# Side-chain swaps in an antibody Fv against a winged helix-turn-helix protein

The target was a winged helix-turn-helix domain-containing protein, possibly represented here by just one domain.

Target sequence: MEFIKPRRKITYKERIQQIGELLNKYGEVSQIDLFKKWQITPHYIRTLLLYAKQVYTYAEYDEENGVLYIPERKQKGEASNE

Starting Fv: VH: QVQLKESGPGLVAPSQSLSITCTVSGFSLTTYSVNWVRQPPGKGLEWLGMINKKGKEYYNSALKSRLSISKDNSKSQVFLKMNSLHTDDTARYYCARKVQGILDYWGQGTTLTVSS VL: DIQMTQSPASLSASVGETVTITCRASGNVLNYLAWYQQKQGKSPQLLVYYGSALADGVPSRFSGSGSGTQYSLKINSLQPEDFGSYYCQHLNKKSATFGGGTKLEIK

This is the structural model for those sequences.
Amino acid sequence: MEFIKPRRKITYKERIQQIGELLNKYGEVSQIDLFKKWQITPHYIRTLLLYAKQVYTYAEYDEENGVLYIPERKQKGEASNE
Amino acid sequence: QVQLKESGPGLVAPSQSLSITCTVSGFSLTTYSVNWVRQPPGKGLEWLGMINKKGKEYYNSALKSRLSISKDNSKSQVFLKMNSLHTDDTARYYCARKVQGILDYWGQGTTLTVSS
Amino acid sequence: DIQMTQSPASLSASVGETVTITCRASGNVLNYLAWYQQKQGKSPQLLVYYGSALADGVPSRFSGSGSGTQYSLKINSLQPEDFGSYYCQHLNKKSATFGGGTKLEIK
Repeated sequence: MEFIKPRRKITYKERIQQIGELLNKYGEVSQIDLFKKWQITPHYIRTLLLYAKQVYTYAEYDEENGVLYIPERKQKGEASNE
Repeated sequence: QVQLKESGPGLVAPSQSLSITCTVSGFSLTTYSVNWVRQPPGKGLEWLGMINKKGKEYYNSALKSRLSISKDNSKSQVFLKMNSLHTDDTARYYCARKVQGILDYWGQGTTLTVSS
Repeated sequence: DIQMTQSPASLSASVGETVTITCRASGNVLNYLAWYQQKQGKSPQLLVYYGSALADGVPSRFSGSGSGTQYSLKINSLQPEDFGSYYCQHLNKKSATFGGGTKLEIK
């Protein structure tokens, strides 16, 4: 995942859009990746990921690991983990 | 409010088994994992293992043969068992919640003394 | 298993000084690294996670840095309440490892 230097004012809408782009491209987006990308508090990142889950309804949120992911793509690659 | 509380036997003889219970409140064991950590007197922290939200267990490889972690989601309890105790197992035993890849809440710990 | 080598093992400093504690991992931990403070007789408390994120209520005089295999905790302008033990920890989905600890004492 390539770093983009943060803009001075990234809007809430832009953050949700970027989450969706990463989610669709990689099948998941983690709190630590967004922390490295945006340098904002992990608490705010969690709020954004939970809202993104409401927007991108095909996604689920893993609380213990801090990851928003697409279950079908993960389960296809890891079907033996049932 | 999130709380974890350990309870155990306090004193156990060598070669016997330890059983410690972690009782949690303010969160669900179906959402978060619980980790076990111990600290011998005057020494550092040692991770023992964890049980994740789905009930999968992971252990410190050096201790794996003697450890067992289980849970009862409906009772909000996590159990640590350790066999074949040595005096070196004398320590304070903690349980801690894993959230977002970190241990954010810890119990107060319970002391185990292994002595003849 | 990842091994964590923490240094120094002990450190004496005065109130108002700045100190740095380091932690070296035997392999890349990808910023899955946390720092904990433990005061005498108390449970550990989270200070820093993801290498540099401050936990709630932690004063800004604490800062974490590093990447890959090398990480540091810096404490600016030490206060009396900062004395105690500090531990780094690698934690992933399957395992955790603590560093050996650093005892920070009043000089």

The starting site combined a helical surface (Gln31, Ile32, Phe35, Lys36, Pro42, His43) with an acidic loop and its flanks (Asp62 to Gly66). The light chain mostly covered the helices, and the heavy chain the loop.

All structures were modelled, and each effect on binding was a computational call on the predicted interface, not a measurement. Antibody residues are labelled heavy or light and numbered sequentially along each chain; unlabelled residues belong to the target. The starting Fv served as the current lead until displaced.

## Trial 1: heavy Q100L + light D56S + light K93M

These swaps ranked worse than the start. Heavy Gln100 had hydrogen-bonded to Gln31, light Asp56 had bonded to His43, and light Lys93 had rested against Asn65. Leucine's side chain cannot hydrogen-bond, a possible cost, but the variant could not be placed reliably.

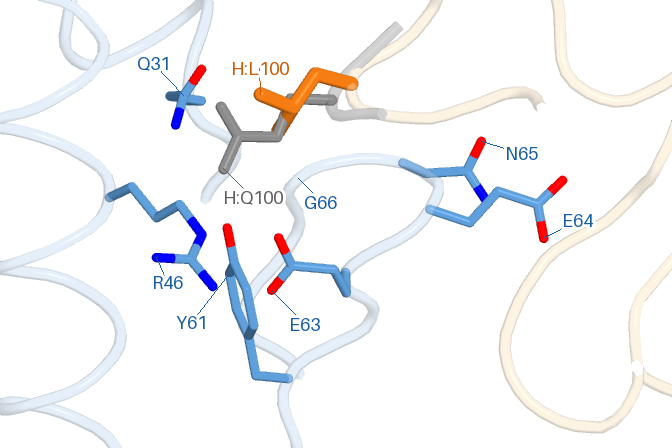
Heavy Q100L near Gln31, Glu63 and Glu64, with the old side chain gray, the new one orange and target residues blue. Each close-up shows one of several predicted models, with close polar atoms joined by dashes; the text follows the consensus of the predictions, so the two can differ.

## Trial 2: heavy N52Y + light Y50M

This pair scored far below the current lead. Heavy Asn52 had only grazed Glu64, whereas light Tyr50 in CDR-L2 had hydrogen-bonded to Gln31 and lain across Ile32, Phe35 and Pro42. Methionine lacks both ring and hydroxyl, making it the likelier culprit, though no dependable pose emerged.

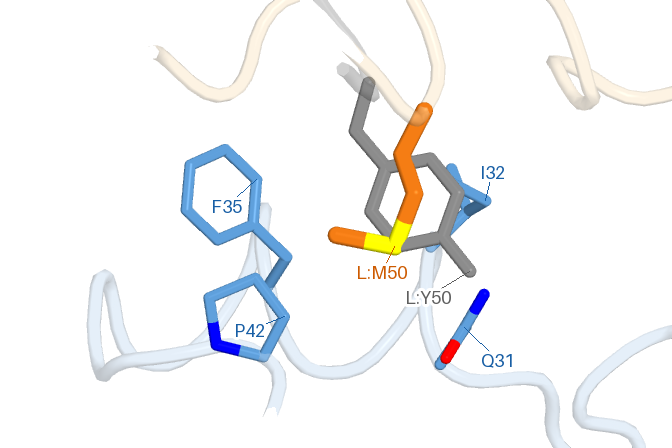
Light Y50M with Gln31, Ile32, Phe35 and Pro42.

## Trial 3: light Y49L + light K93S

Predicted binding was reduced. Light Tyr49, a framework residue, had packed against Pro42, and aromatic rings often suit proline. Serine also shortened light 93's reach toward Asn65. With the pose uncertain, neither loss could be singled out.

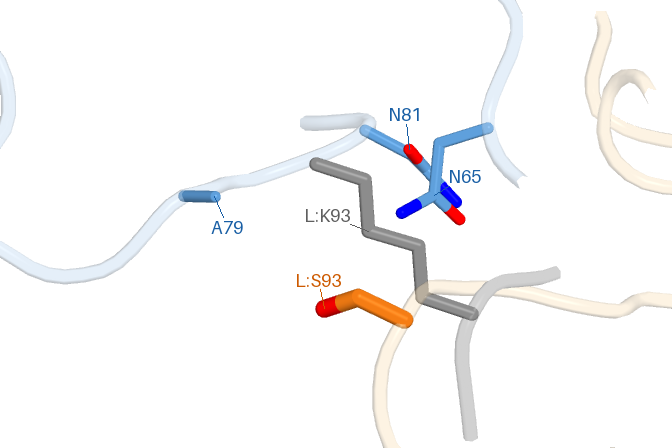
Light K93S with Asn65, Ala79 and Asn81.

## Trial 4: light A53V + light D56N + light K93N

The combination was expected to hurt considerably. Light Ala53 had sat against Phe35 and Pro42, where branched valine may have been crowded. The asparagines removed charges beside His43 and Asn65, but the new contacts were unresolved.

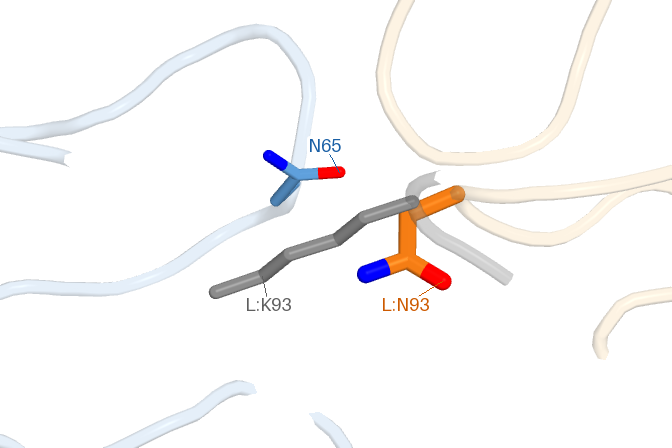
Light K93N beside Asn65.

## Trial 5: heavy G101L + light Y32R

This variant ranked better and became the current lead. Heavy Leu101 in CDR-H3 kept glycine's backbone hydrogen bond with Glu64 and added packing on Asn65. Light Arg32 touched Ile32, as tyrosine had, while heavy Lys53 lost its backbone bond to Glu64. The added packing, or a positive charge near an acidic site, may have helped.

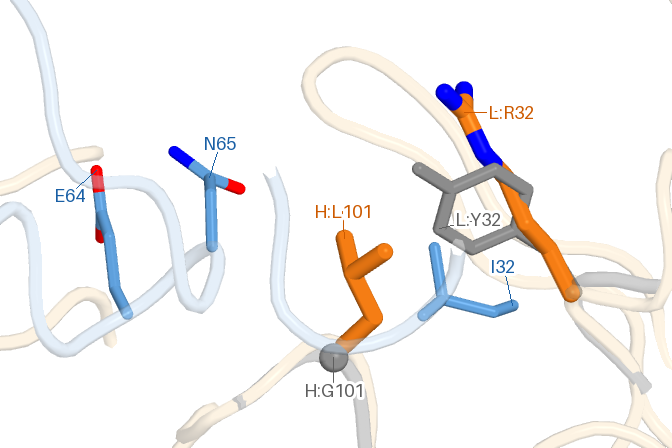
Heavy G101L + light Y32R with Ile32, Glu64 and Asn65.

## Trial 6: light N31D + light Y50A

The variant scored far below the current lead. Light Asn31 had touched Lys36, so aspartate offered a potential charge partner. Alanine, however, removed the light Tyr50 ring from the helical surface, which probably mattered more. The model found no convincing placement.

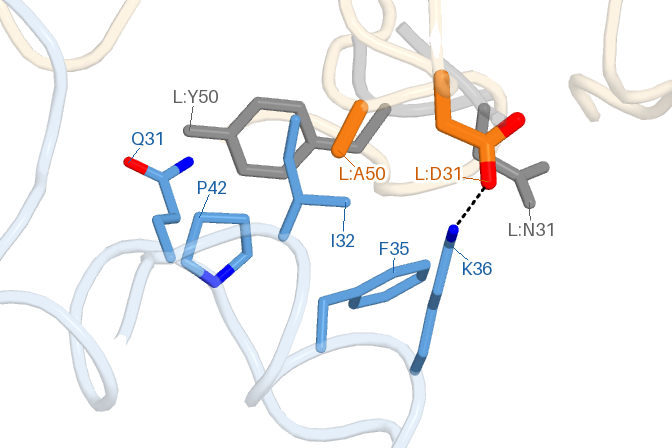
Light N31D + light Y50A with Gln31, Ile32, Phe35, Lys36 and Pro42.

## Trial 7: heavy K53Y + light Y49W

Predicted binding was sharply reduced. Heavy Lys53 in CDR-H2 had formed a salt bridge with Asp62, which neutral tyrosine cannot do. Tryptophan may also have been too bulky beside Pro42, although the pose was too uncertain to tell.

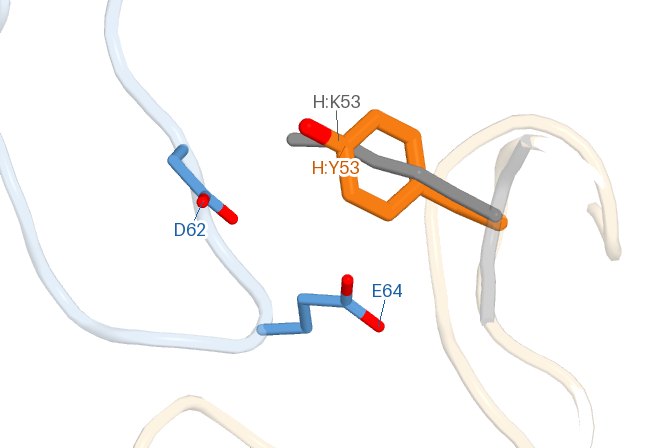
Heavy K53Y laid onto the earlier design's pose, with Asp62 and Glu64.

## Trial 8: light Y49N + light D56E

These swaps ranked far worse, without a trustworthy pose. Asparagine removed the ring that met Pro42, while glutamate kept the charge facing His43 but extended it. Either could have disturbed this edge of the site.

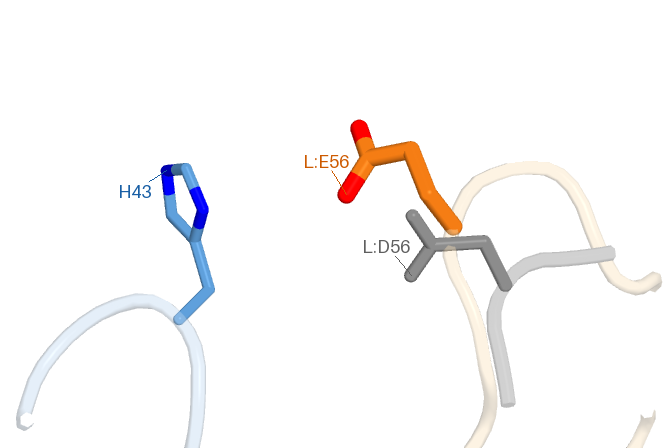
Light D56E beside His43.

## Trial 9: heavy Y32W + heavy Q100Y

The pair was expected to hurt badly. Heavy Tyr32 had leaned on Glu63, and heavy Gln100 had linked Gln31 to the backbone of Glu63 and Glu64. Larger side chains may have crowded this polar junction, but no reliable structure confirmed it.

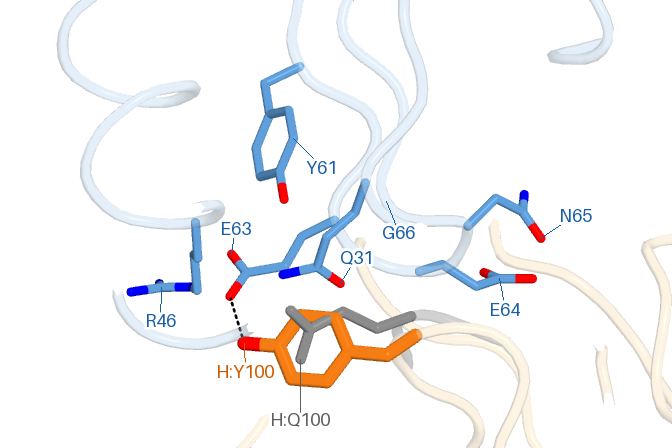
Heavy Q100Y with Gln31, Arg46, Tyr61 and the Glu63 to Gly66 stretch.

## Trial 10: heavy L101M + light R32V

This variant scored below the current lead. Heavy Met101 kept leucine's contacts and also reached Ile32, which light Val32 still touched. Light Asp56 lost its packing on His43. These small shifts explained little; losing arginine's charge was one possible cause.

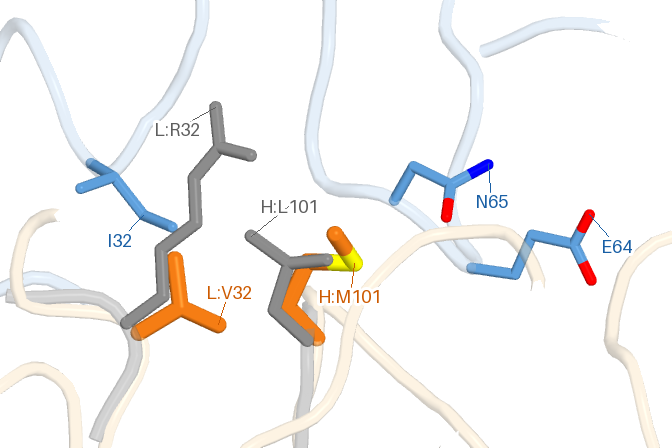
Heavy L101M + light R32V with Ile32, Glu64 and Asn65.

## Trial 11: heavy N52R + heavy V99A + heavy Q100N

Predicted binding was improved, and all three swaps passed into the current lead. Heavy Arg52 turned a glancing contact with Glu64 into packing and a salt bridge. Heavy Asn100 lost packing on Gln31 but preserved glutamine's hydrogen bonds, while heavy 99 remained peripheral. Heavy Lys98 also gained contact with Glu64, and light Asn31 with Ile32. The salt bridge was a plausible contributor, though never tested alone.

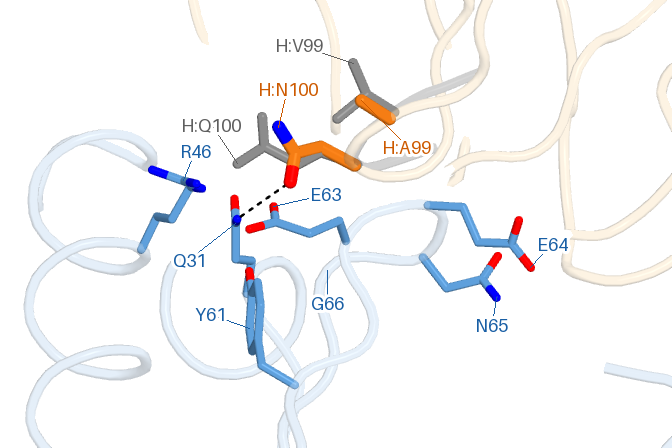
Heavy V99A + heavy Q100N with Gln31, Arg46, Tyr61 and the Glu63 to Gly66 stretch.

## Trial 12: light R32H + light A53G

The pair ranked worse. Light His32 packed on Ile32, which arginine had by then only brushed, and heavy Asn100 gained a hydrogen bond to Tyr61. However, light Gly53 largely withdrew from Phe35 and Pro42, light Tyr50 lost Pro42, and light Lys93 lost a salt bridge to Glu28. Alanine's methyl may have supported the helical contact.

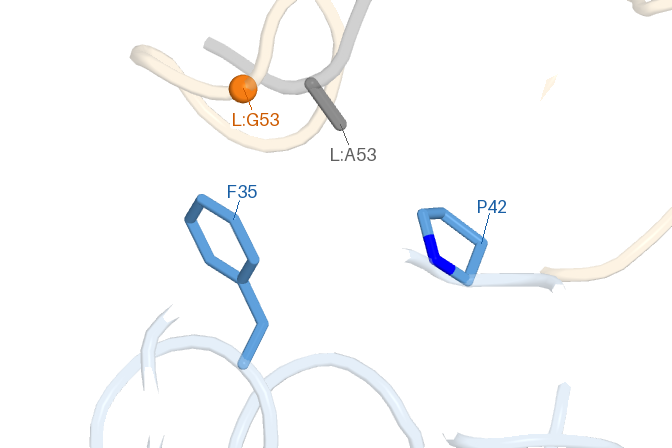
Light A53G with Phe35 and Pro42.

## Trial 13: light R32F + light S52N

These swaps scored far below the current lead. Light Phe32 and light Asn52 packed more fully on Ile32 and Phe35, respectively. Light Asn31 shifted from Ile32 to Lys36, and the bridge from light Lys93 to Glu28 disappeared. Lost electrostatic attraction may have contributed, but the contacts did not explain so large a drop.

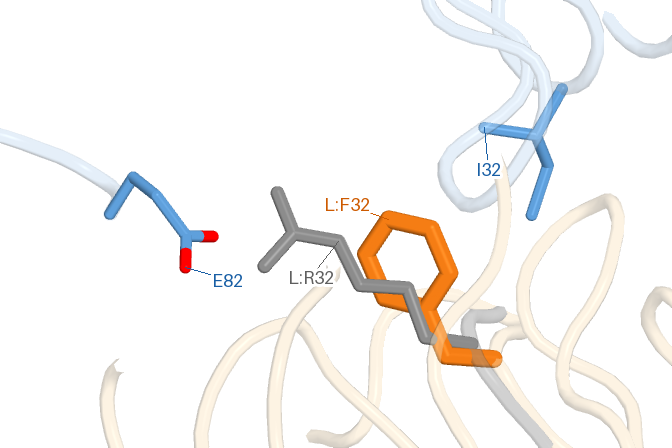
Light R32F with Ile32 and Glu82.

## Trial 14: heavy K53R + heavy K98Y + light Y50S

Predicted binding was greatly reduced. Arginine retained the charge facing Asp62, but tyrosine replaced heavy Lys98, which had touched Glu64 and hydrogen-bonded to Asn65. Serine was probably too short to replace light Tyr50 on the helices. The new arrangement remained undetermined.

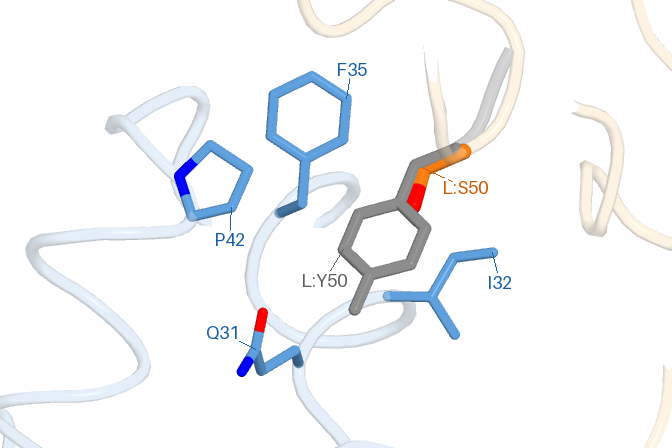
Light Y50S laid onto the earlier design's pose, with Gln31, Ile32, Phe35 and Pro42.

## Trial 15: light Y50I + light K94E

This variant ranked far worse. Light Ile50 kept tyrosine's packing partners but lost the hydrogen bond to Gln31, suggesting that hydrophobic contact alone was insufficient. Light Glu94 gave up lysine's contact with Asn81 and brought negative charge toward an acidic site. Contacts from heavy Lys53 to Glu64, light Asn31 to Ile32 and light Lys93 to Glu28 were also lost.

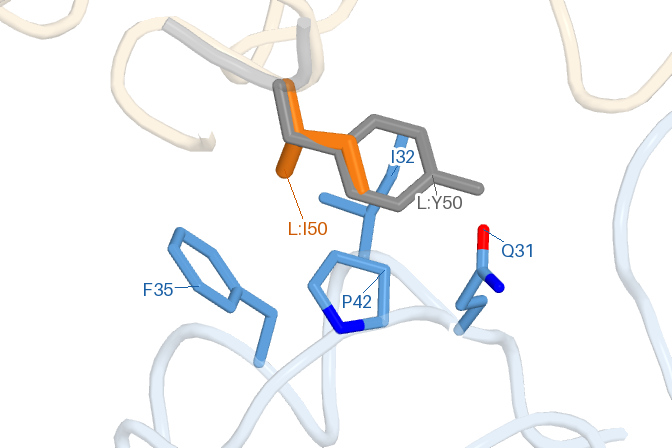
Light Y50I with Gln31, Ile32, Phe35 and Pro42.

## Trial 16: heavy S33G + heavy L101G

The pair scored above the current lead and replaced it. Both glycines kept their backbone bonds to Glu64, and heavy Lys53 regained its own. Heavy Ser33's side-chain bond to Glu64 was lost, as was packing by heavy Leu101 on Asn65 and light Asn31 on Ile32. Extra room may have let the loop settle; leucine's packing appeared dispensable.

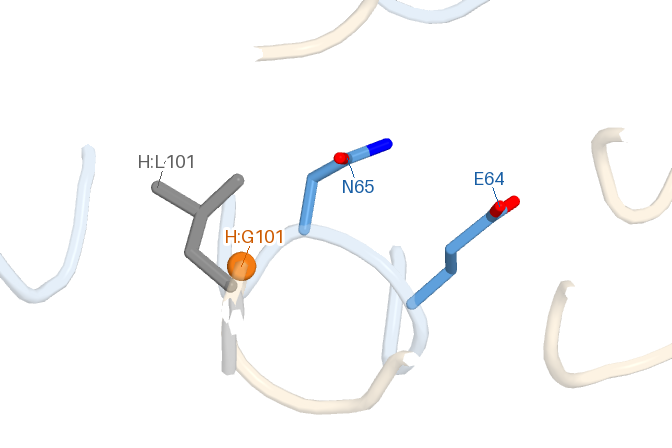
Heavy L101G with Glu64 and Asn65.

## The resulting design

The trial 16 variant was the overall best, ranking far better than the start with a confidently predicted interface. It carried heavy S33G + heavy N52R + heavy V99A + heavy Q100N + light Y32R.

Final Fv: VH: QVQLKESGPGLVAPSQSLSITCTVSGFSLTTYGVNWVRQPPGKGLEWLGMIRKKGKEYYNSALKSRLSISKDNSKSQVFLKMNSLHTDDTARYYCARKANGILDYWGQGTTLTVSS VL: DIQMTQSPASLSASVGETVTITCRASGNVLNRLAWYQQKQGKSPQLLVYYGSALADGVPSRFSGSGSGTQYSLKINSLQPEDFGSYYCQHLNKKSATFGGGTKLEIK

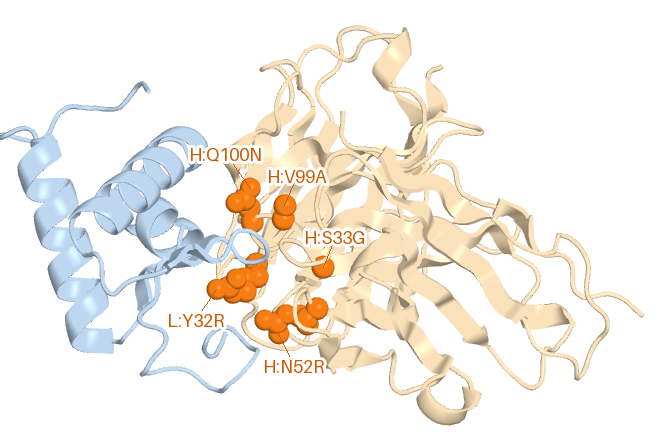
The whole final complex, target pale blue and binder pale orange, with side chains that differ from the start as orange spheres.

## What this target wants

Because swaps always came in groups, individual preferences remained inferences. At the acidic loop, the predictions favored backbone hydrogen bonds to Glu64 from heavy Gly33, Asn100 and Gly101, surrounded by positive side chains. Heavy Lys53 bridged to Asp62, heavy Lys98 bonded to Asn65, and heavy Arg52 packed on Glu64, though its salt bridge was absent from the final model. Heavy 100 suited an amide that could bond to Gln31.

On the helices, the predictions favored light Tyr50 for both ring and hydroxyl, light Tyr49 against Pro42, small light Ala53 by Phe35, and light Asp56 facing His43. They also favored light Arg32, perhaps for its charge, and light Lys93, which finally reached Asn65, Ser80 and Asn81.

The changes to avoid, by these predictions, were replacing either light tyrosine, putting leucine or tyrosine at heavy 100, and trading the positive side chains for neutral or acidic ones, even where packing increased.